Engineer: The heavy and light chains cover a surface built from several parts of the target: helix residues around Y23 and D31, the stretch from Q40 to S45, the helix carrying K77, W80, D81, K84 and D85, and the tail near G90. It mixes greasy patches with both charges. The target is a DUF4219 domain-containing protein from Ophiocordyceps polyrhachis-furcata, and the stretch used may be one domain of it. Numbering runs straight along each chain, not by an antibody scheme.

Target: MGRDFEVSREKYSFAKLSGSGNYTHWALRMDSLLIREKLQGALGSIAHNKSEDALALIRLQLEDGPLTQIMHLRSAKEAWDKLKDLYNPGYAL
Starting heavy and light chains: VH: EVQLVESGGGLVQPGGSLRLSCAASGFTFDDYNMHWVRQAPGKGLEWVASIRLERGRTYYADSVKGRFTISADTSKNTAYLQMNSLRAEDTAVYYCARNNGFDSFDYWGQGTLVTVSS VL: DIQMTQSPSSLSASVGDRVTITCRASQSVLFYLAWYQQKPGKAPKLLIYSAINLQSGVPSRFSGSRSGTDFTLTISSLQPEDFATYYCQQGFSRPWTFGQGTKVEIK

Predicted complex (target, then binder):
Amino acid sequence: MGRDFEVSREKYSFAKLSGSGNYTHWALRMDSLLIREKLQGALGSIAHNKSEDALALIRLQLEDGPLTQIMHLRSAKEAWDKLKDLYNPGYAL
Amino acid sequence: EVQLVESGGGLVQPGGSLRLSCAASGFTFDDYNMHWVRQAPGKGLEWVASIRLERGRTYYADSVKGRFTISADTSKNTAYLQMNSLRAEDTAVYYCARNNGFDSFDYWGQGTLVTVSS
Amino acid sequence: DIQMTQSPSSLSASVGDRVTITCRASQSVLFYLAWYQQKPGKAPKLLIYSAINLQSGVPSRFSGSRSGTDFTLTISSLQPEDFATYYCQQGFSRPWTFGQGTKVEIK
Repeated sequence: MGRDFEVSREKYSFAKLSGSGNYTHWALRMDSLLIREKLQGALGSIAHNKSEDALALIRLQLEDGPLTQIMHLRSAKEAWDKLKDLYNPGYAL
Repeated sequence: EVQLVESGGGLVQPGGSLRLSCAASGFTFDDYNMHWVRQAPGKGLEWVASIRLERGRTYYADSVKGRFTISADTSKNTAYLQMNSLRAEDTAVYYCARNNGFDSFDYWGQGTLVTVSS
Repeated sequence: DIQMTQSPSSLSASVGDRVTITCRASQSVLFYLAWYQQKPGKAPKLLIYSAINLQSGVPSRFSGSRSGTDFTLTISSLQPEDFATYYCQQGFSRPWTFGQGTKVEIK
């Protein structure tokens, strides 16, 4: 329970995806987290060898509603793309 | 083999109408989204319209909204673009394309030319 | 709308050269970026999807990469059949927008 453990938890703390209202900010922060963890390649390929690690991290950043929508998916890319389809219908304002 | 074949292009006066067709084969049509992308002579590519066949939702570029209508007949594996109130700036080769998800167009037809000129 | 800016607008290269084309998005598109090749009188052909994935049937000399909002298409050893115009396209947010294109010509 040292200081290093608490700092690590703060580095991964941002609002979980709750719906269309926060998708864009959530996705930008999640993308940054995956880049920092060197997991961003898993967002490009279903067969990426770090897909399971990336998927686990994505799931931890979802509220129960979004989690329910993707919990059957087995890759980070599938989950990532499904969340965009559901919560970012492509309306750039 | 996946094939997309456009038809219905031609010469039309400003204010006129044309209906483009995109006949699809070699894949399960209902599993994909269909799109129209155009290219003015010597210019780049411009997305025009999309239809998501799952729920029939349609989307349009602002430049064509209210004038063009995308539709599909799943019994004929065919997408359509109804183009009304045509303008000179609509002159282009019109491609139909399908997406391999929601982020890219993996197959394209060979295009059909629409010329809007007095 | 998300603007996609390609550079260079054109380039001349010799067979065997390493060619790099850059595409910059005006705001984040995550990994939703595709690259297309178009030859005169032909439809575009998908080369790279999701920024980094090679489309089936495309030679391995083509590759894509992402650094933030900057994307790169690389041809590791240019072949005669690679002289064409290349377009990037973002698939993150409607309207789906394309770069203005990069023409690769024989030196």

Analyst: Every gain, loss or tie we discuss here is a computed estimate, not a measurement.

Engineer: Start in CDR-L3. What does light F92Y do?

Analyst: This mutant ranks higher in the prediction and becomes the best design so far. Light F92 lies on the target's Y23 and K84, with a backbone hydrogen bond to K84. Y92 keeps K84, adds a backbone bond to N88 and leaves Y23. The added hydroxyl may suit this partly polar spot, but the whole pose shifts, so the cause is uncertain.

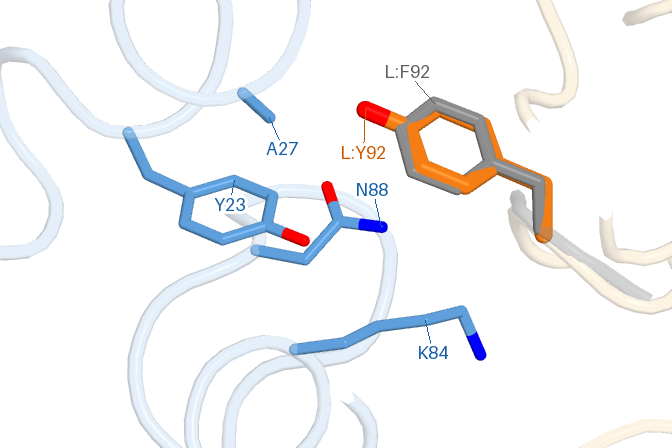
Light F92Y near target Y23, A27, K84 and N88, with the old side chain gray, the new one orange and the target blue. These views use one predicted model apiece and draw its polar contacts as dashes; the discussion ignores those that don't recur across predictions.

Engineer: Next, CDR-H3. What about heavy G101A?

Analyst: It falls far behind in the prediction, so the best design so far stays. Heavy G101 only grazes the target's Y91, and A101 has no steady contact. Elsewhere, light Y92 loses its packing on K84, while light F31 and I52 gain G44. Even a methyl group may be too much bulk here, though the contacts don't prove it.

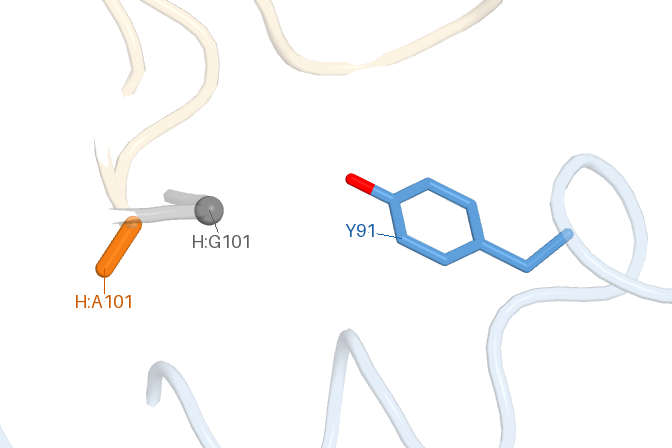
Heavy G101A beside target Y91.

Engineer: Back to light 92. How does Y92H fare?

Analyst: The modelled interaction gets weaker, and Y92 is kept. H92 retains both backbone bonds, to the target's K84 and N88, but no longer lies against K84. Light L30 also loses W80, although light Y32 gains a hydrogen bond to it. A smaller, more polar ring may simply suit this spot less.

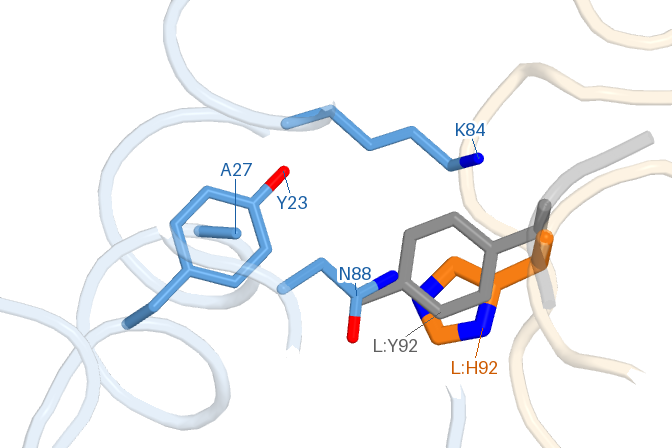
Light Y92H with target Y23, A27, K84 and N88.

Engineer: Now a pair in the second CDRs: heavy R55Y + light N53D?

Analyst: The pair is expected to be a much weaker binder and is dropped. Heavy R55 has no steady contact to lose. Light N53 uses its side chain to bond the backbone of the target's G44 and also rests on that residue. The model finds no trustworthy placement for the mutant, so its contacts can't be read. The negative charge of D53 may be unwelcome, but the mutations aren't separated.

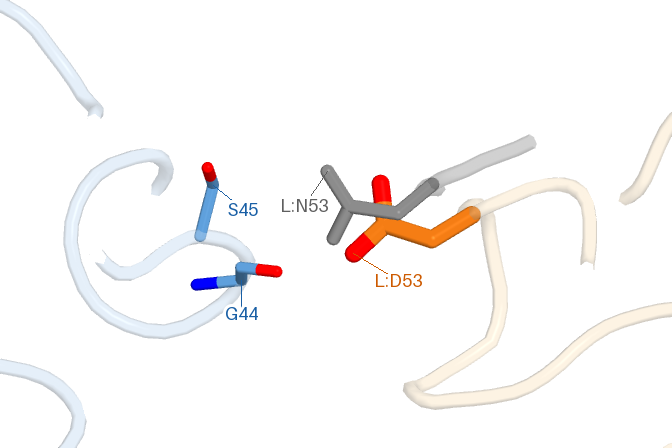
Light N53D near target G44 and S45.

Engineer: And light Y92H + R94K, both in CDR-L3?

Analyst: This one comes out behind in the prediction, leaving the best design so far unchanged. H92 keeps the backbone bonds to the target's K84 and N88, and this time its packing on K84. K94 still lies on Y91 and gains a backbone-to-backbone bond with G90, but loses the side-chain bond R94 makes to the backbone of Y91. Y92H is also worse alone, so K94 doesn't rescue it; the effect of R94K by itself is unknown.

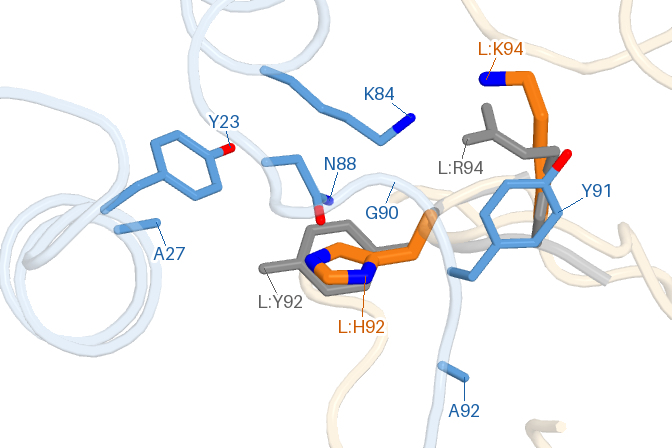
Light Y92H + R94K around target Y23, A27, K84, N88, G90, Y91 and A92.

Engineer: Over to CDR-L1. Light L30F?

Analyst: The modelled interaction gets stronger, and F30 is carried forward. Both side chains meet the same target residues, A27, L28, D31 and W80. The likely advantage is the larger aromatic surface of phenylalanine in a mostly greasy patch. Light F31 and I52 also gain G44, while heavy F102 loses D81 and light Y92 loses its backbone bond to K84.

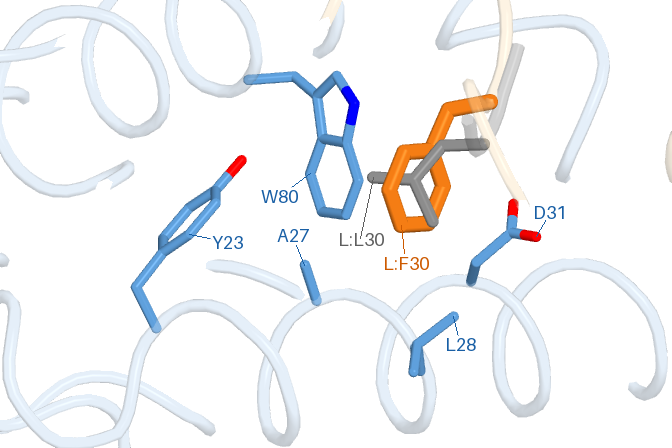
Light L30F against target Y23, A27, L28, D31 and W80.

Engineer: Then a pair across both chains: heavy Y59N + light R94Y?

Analyst: It ranks higher in the prediction, so both mutations join the best design so far. Heavy Y59 makes only slight contact with the target's Y91 and L93, and N59 makes none that is steady. Light Y94 gives up arginine's side-chain bond to the backbone of Y91, yet keeps its packing there and the backbone pairing with G90. Light S93 gains N88 and G90. An aromatic ring against Y91 is a plausible benefit, but the pair leaves the credit open.

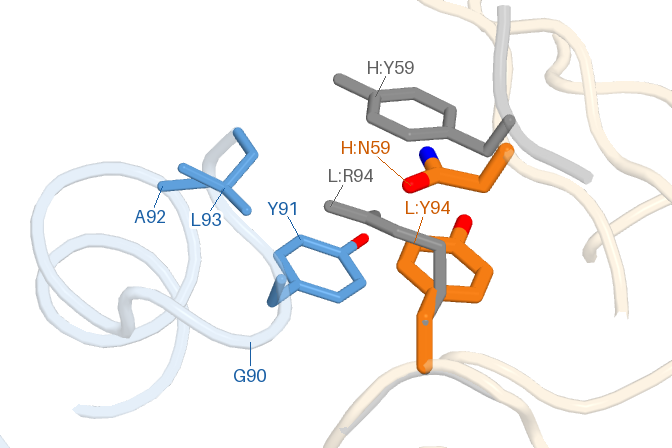
Light R94Y + heavy Y59N by target G90, Y91, A92 and L93.

Engineer: What if heavy 59, in CDR-H2, turns greasy, with N59I?

Analyst: It comes out level in the prediction, so N59 stays. I59 does reach the target's L93. Meanwhile heavy F102 moves from K77 to D81 and D85, and heavy D103 loses its salt bridge with K84 and its hydrogen bond to Y91. The new greasy contact may be offset by those losses.

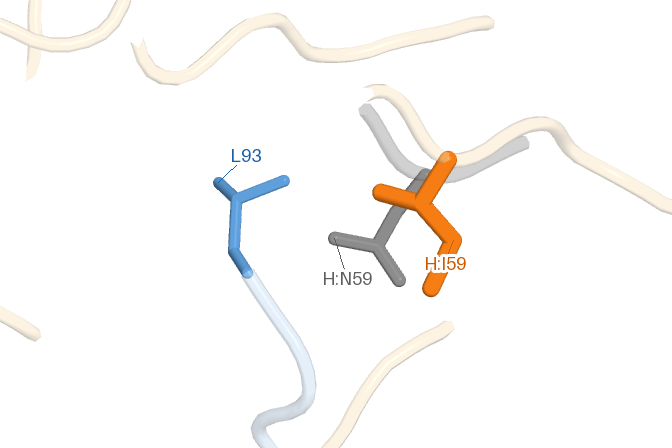
Heavy N59I close to target L93.

Engineer: Heavy R57K + F102L, one in CDR-H2 and one in CDR-H3?

Analyst: This mutant is expected to be a weaker binder, and neither mutation is kept. Heavy R57 bonds the backbone of the target's A92 through its side chain; K57 only brushes A92. F102 covers I46 and K77, whereas L102 sits on D81 instead. Heavy D103 also loses K84 and Y91. Leucine's lack of an aromatic ring may matter, but the two changes can't be told apart.

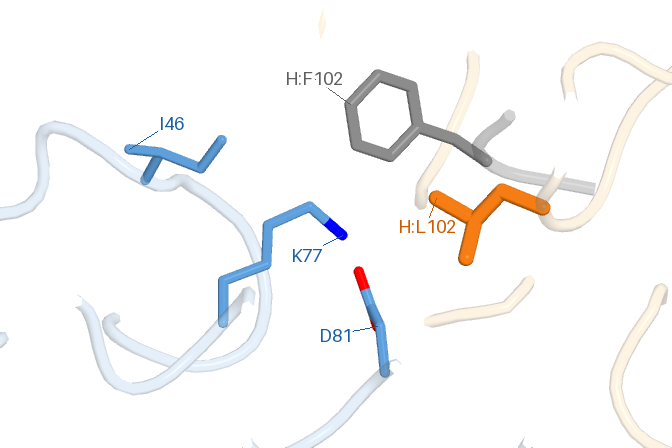
Heavy F102L with target I46, K77 and D81.

Engineer: Light S50I in CDR-L2, together with Y92S?

Analyst: The modelled interaction gets much weaker, and the pair is rejected. I50 swaps a hydrogen bond to the target's K77 for packing on K77 and G44. S92 keeps only the backbone bond to N88, losing the cover Y92 gives Y23, K84 and N88. Heavy R57 and light S93 lose contacts too. Serine is probably too small for the space a ring fills, though S50I may share the blame.

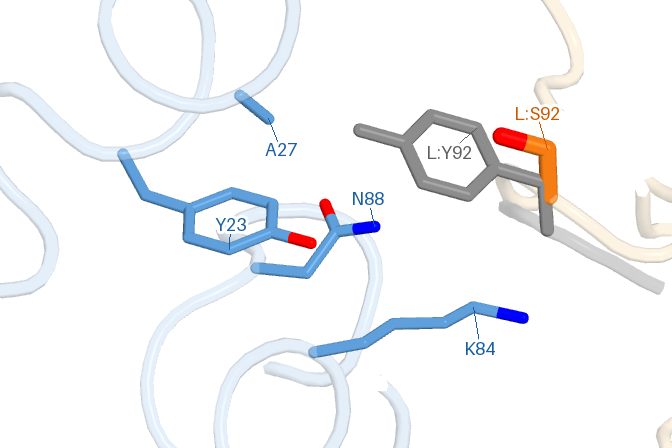
Light Y92S near target Y23, A27, K84 and N88.

Engineer: Light Y92F alone restores the starting residue. How does that do now?

Analyst: It ranks lower than the best design so far, so Y92 stays. Its own contacts don't explain why: both rings cover the target's Y23, K84 and N88, with the same backbone bond to N88. The differences lie farther off, where heavy F102 trades K77 for D81 and heavy D103 loses K84 and its bond to Y91.

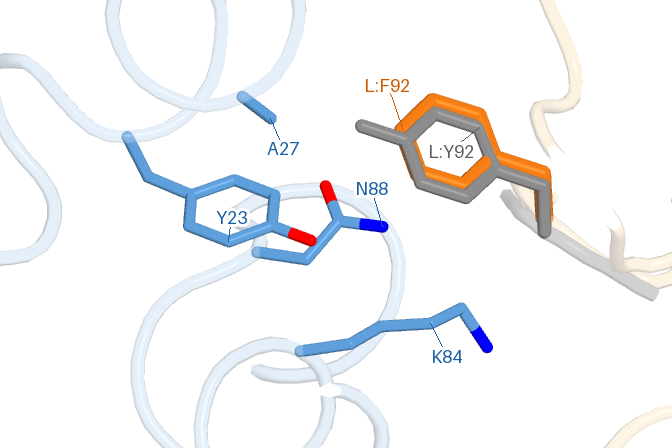
Light Y92F facing target Y23, A27, K84 and N88.

Engineer: And light S28H, in CDR-L1?

Analyst: It drops far behind in the prediction and is not kept. Light S28 only skims the target's L28, while H28 settles against it. Yet heavy R57 loses the backbone of A92, and heavy D103 loses both K84 and Y91. The bulkier side chain may disturb the fit, so one extra local contact needn't help.

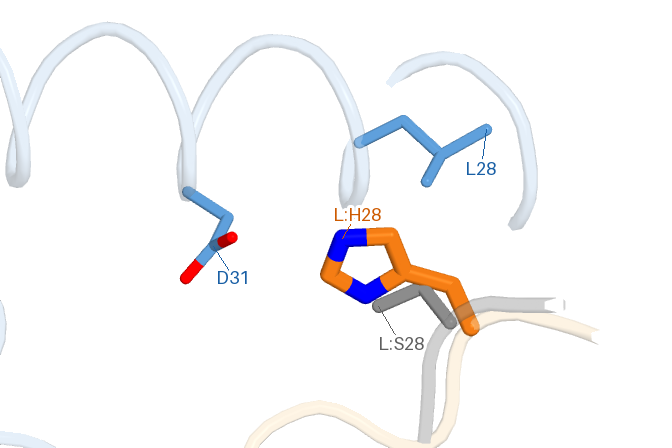
Light S28H next to target L28 and D31.

Engineer: Heavy R52Q + light Y32T?

Analyst: This pair is predicted to bind far more weakly, and the best design so far stands. Heavy R52 forms a salt bridge with the target's D85; light Y32 covers W80 and K84 and hydrogen-bonds D81. Glutamine has no charge and threonine no ring, which could explain the drop. The mutant's pose is too uncertain to confirm it or to divide the blame.

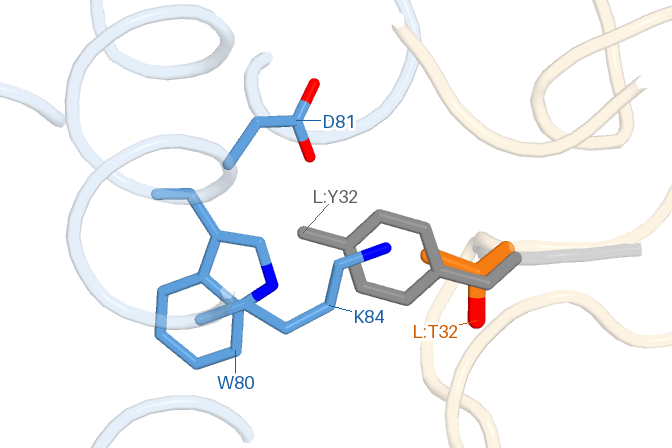
Light Y32T around target W80, D81 and K84.

Engineer: Heavy D103Y, in CDR-H3?

Analyst: The modelled interaction gets weaker, so D103 remains. The aspartate has a salt bridge with the target's K84 and a hydrogen bond to Y91. Y103 still rests on Y91 and picks up D81 and D85, including a hydrogen bond to D85. Those gains apparently don't repay the lost charge pairing with K84.

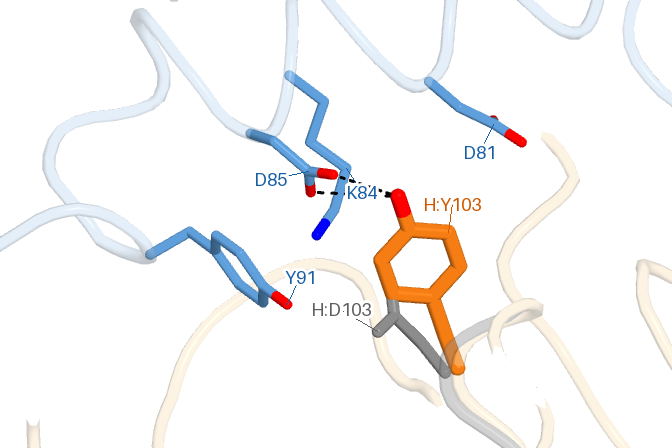
Heavy D103Y among target D81, K84, D85 and Y91.

Engineer: Neighbours in CDR-L3: light G91N + Y92F?

Analyst: It comes out ahead in the prediction, and both mutations are carried forward. F92 keeps Y92's contacts with the target's Y23, K84 and N88. N91 merely touches K84, without G91's backbone bond, and heavy R52 loses its salt bridge with D85. These contacts don't explain the gain. Since Y92F alone is worse, N91 makes the difference in this pair, though G91N is never tried alone.

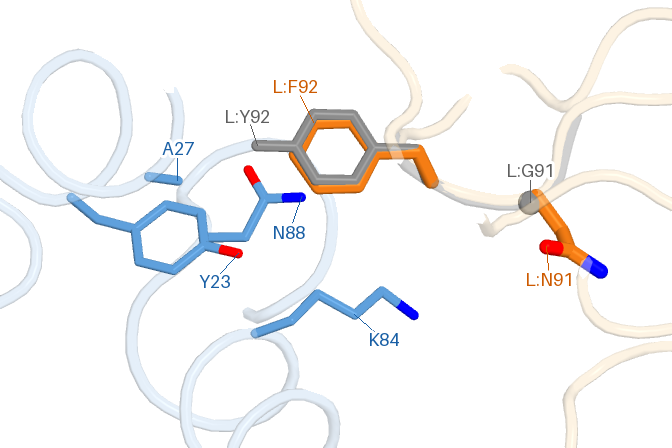
Light Y92F + G91N by target Y23, A27, K84 and N88.

Engineer: Heavy R52N + light I52L, both in second CDRs?

Analyst: The prediction shows no real change, so the best design so far is kept. Heavy R52 now bonds the backbone of the target's Y91, and N52 loses that. Light L52 keeps G44 and adds S45, while light N53 gains I46. Gains and losses may cancel, but the separate effects stay hidden.

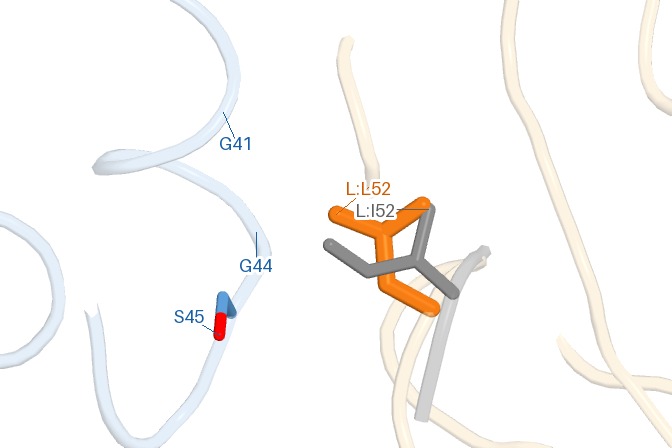
Light I52L near target G41, G44 and S45.

Engineer: Which design stands at the end?

Analyst: The G91N + Y92F mutant is the overall best, and it ranks far higher than the start in the prediction. It differs by heavy Y59N and light L30F, G91N and R94Y; light 92 is phenylalanine again.

Final heavy and light chains: VH: EVQLVESGGGLVQPGGSLRLSCAASGFTFDDYNMHWVRQAPGKGLEWVASIRLERGRTNYADSVKGRFTISADTSKNTAYLQMNSLRAEDTAVYYCARNNGFDSFDYWGQGTLVTVSS VL: DIQMTQSPSSLSASVGDRVTITCRASQSVFFYLAWYQQKPGKAPKLLIYSAINLQSGVPSRFSGSRSGTDFTLTISSLQPEDFATYYCQQNFSYPWTFGQGTKVEIK

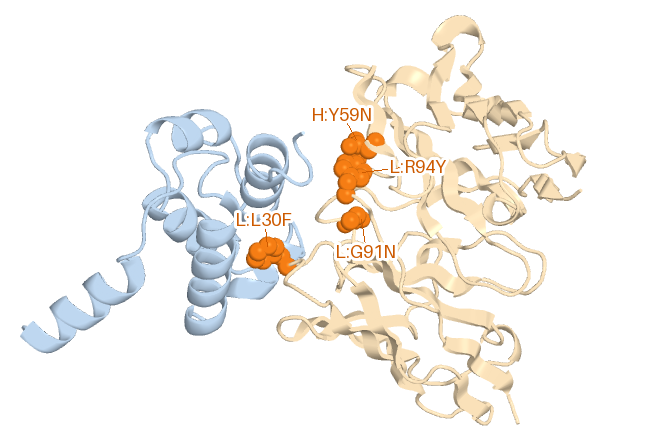
The whole final complex, target pale blue and binder pale orange, with side chains that differ from the start as orange spheres.

Engineer: So what does this target want from a binder?

Analyst: The predictions favor aromatic side chains on the light chain. F30 suits the patch of A27, L28 and W80, and position 92 wants a ring over Y23 and K84: tyrosine or phenylalanine, depending on its neighbours, rather than histidine. Serine there also fares badly, though only alongside S50I. Y94 against Y91 looks useful, with its credit shared with heavy Y59N.

On the heavy chain, keep the acid at 103 for K84 and the glycine at 101. R57 and F102 look worth keeping, but they are only tested together. Heavy 59 tolerates asparagine or isoleucine. Heavy R52 is less clear: R52Q fails beside light Y32T, while R52N with light I52L costs nothing.

Light Y32, which reaches W80, D81 and K84, and N53, at G44, are sensible to retain, though their losses also come in pairs. Avoid bulk at light 28, and don't judge a mutation by its new contacts alone: H28 and Y103 both gain some and still rank lower.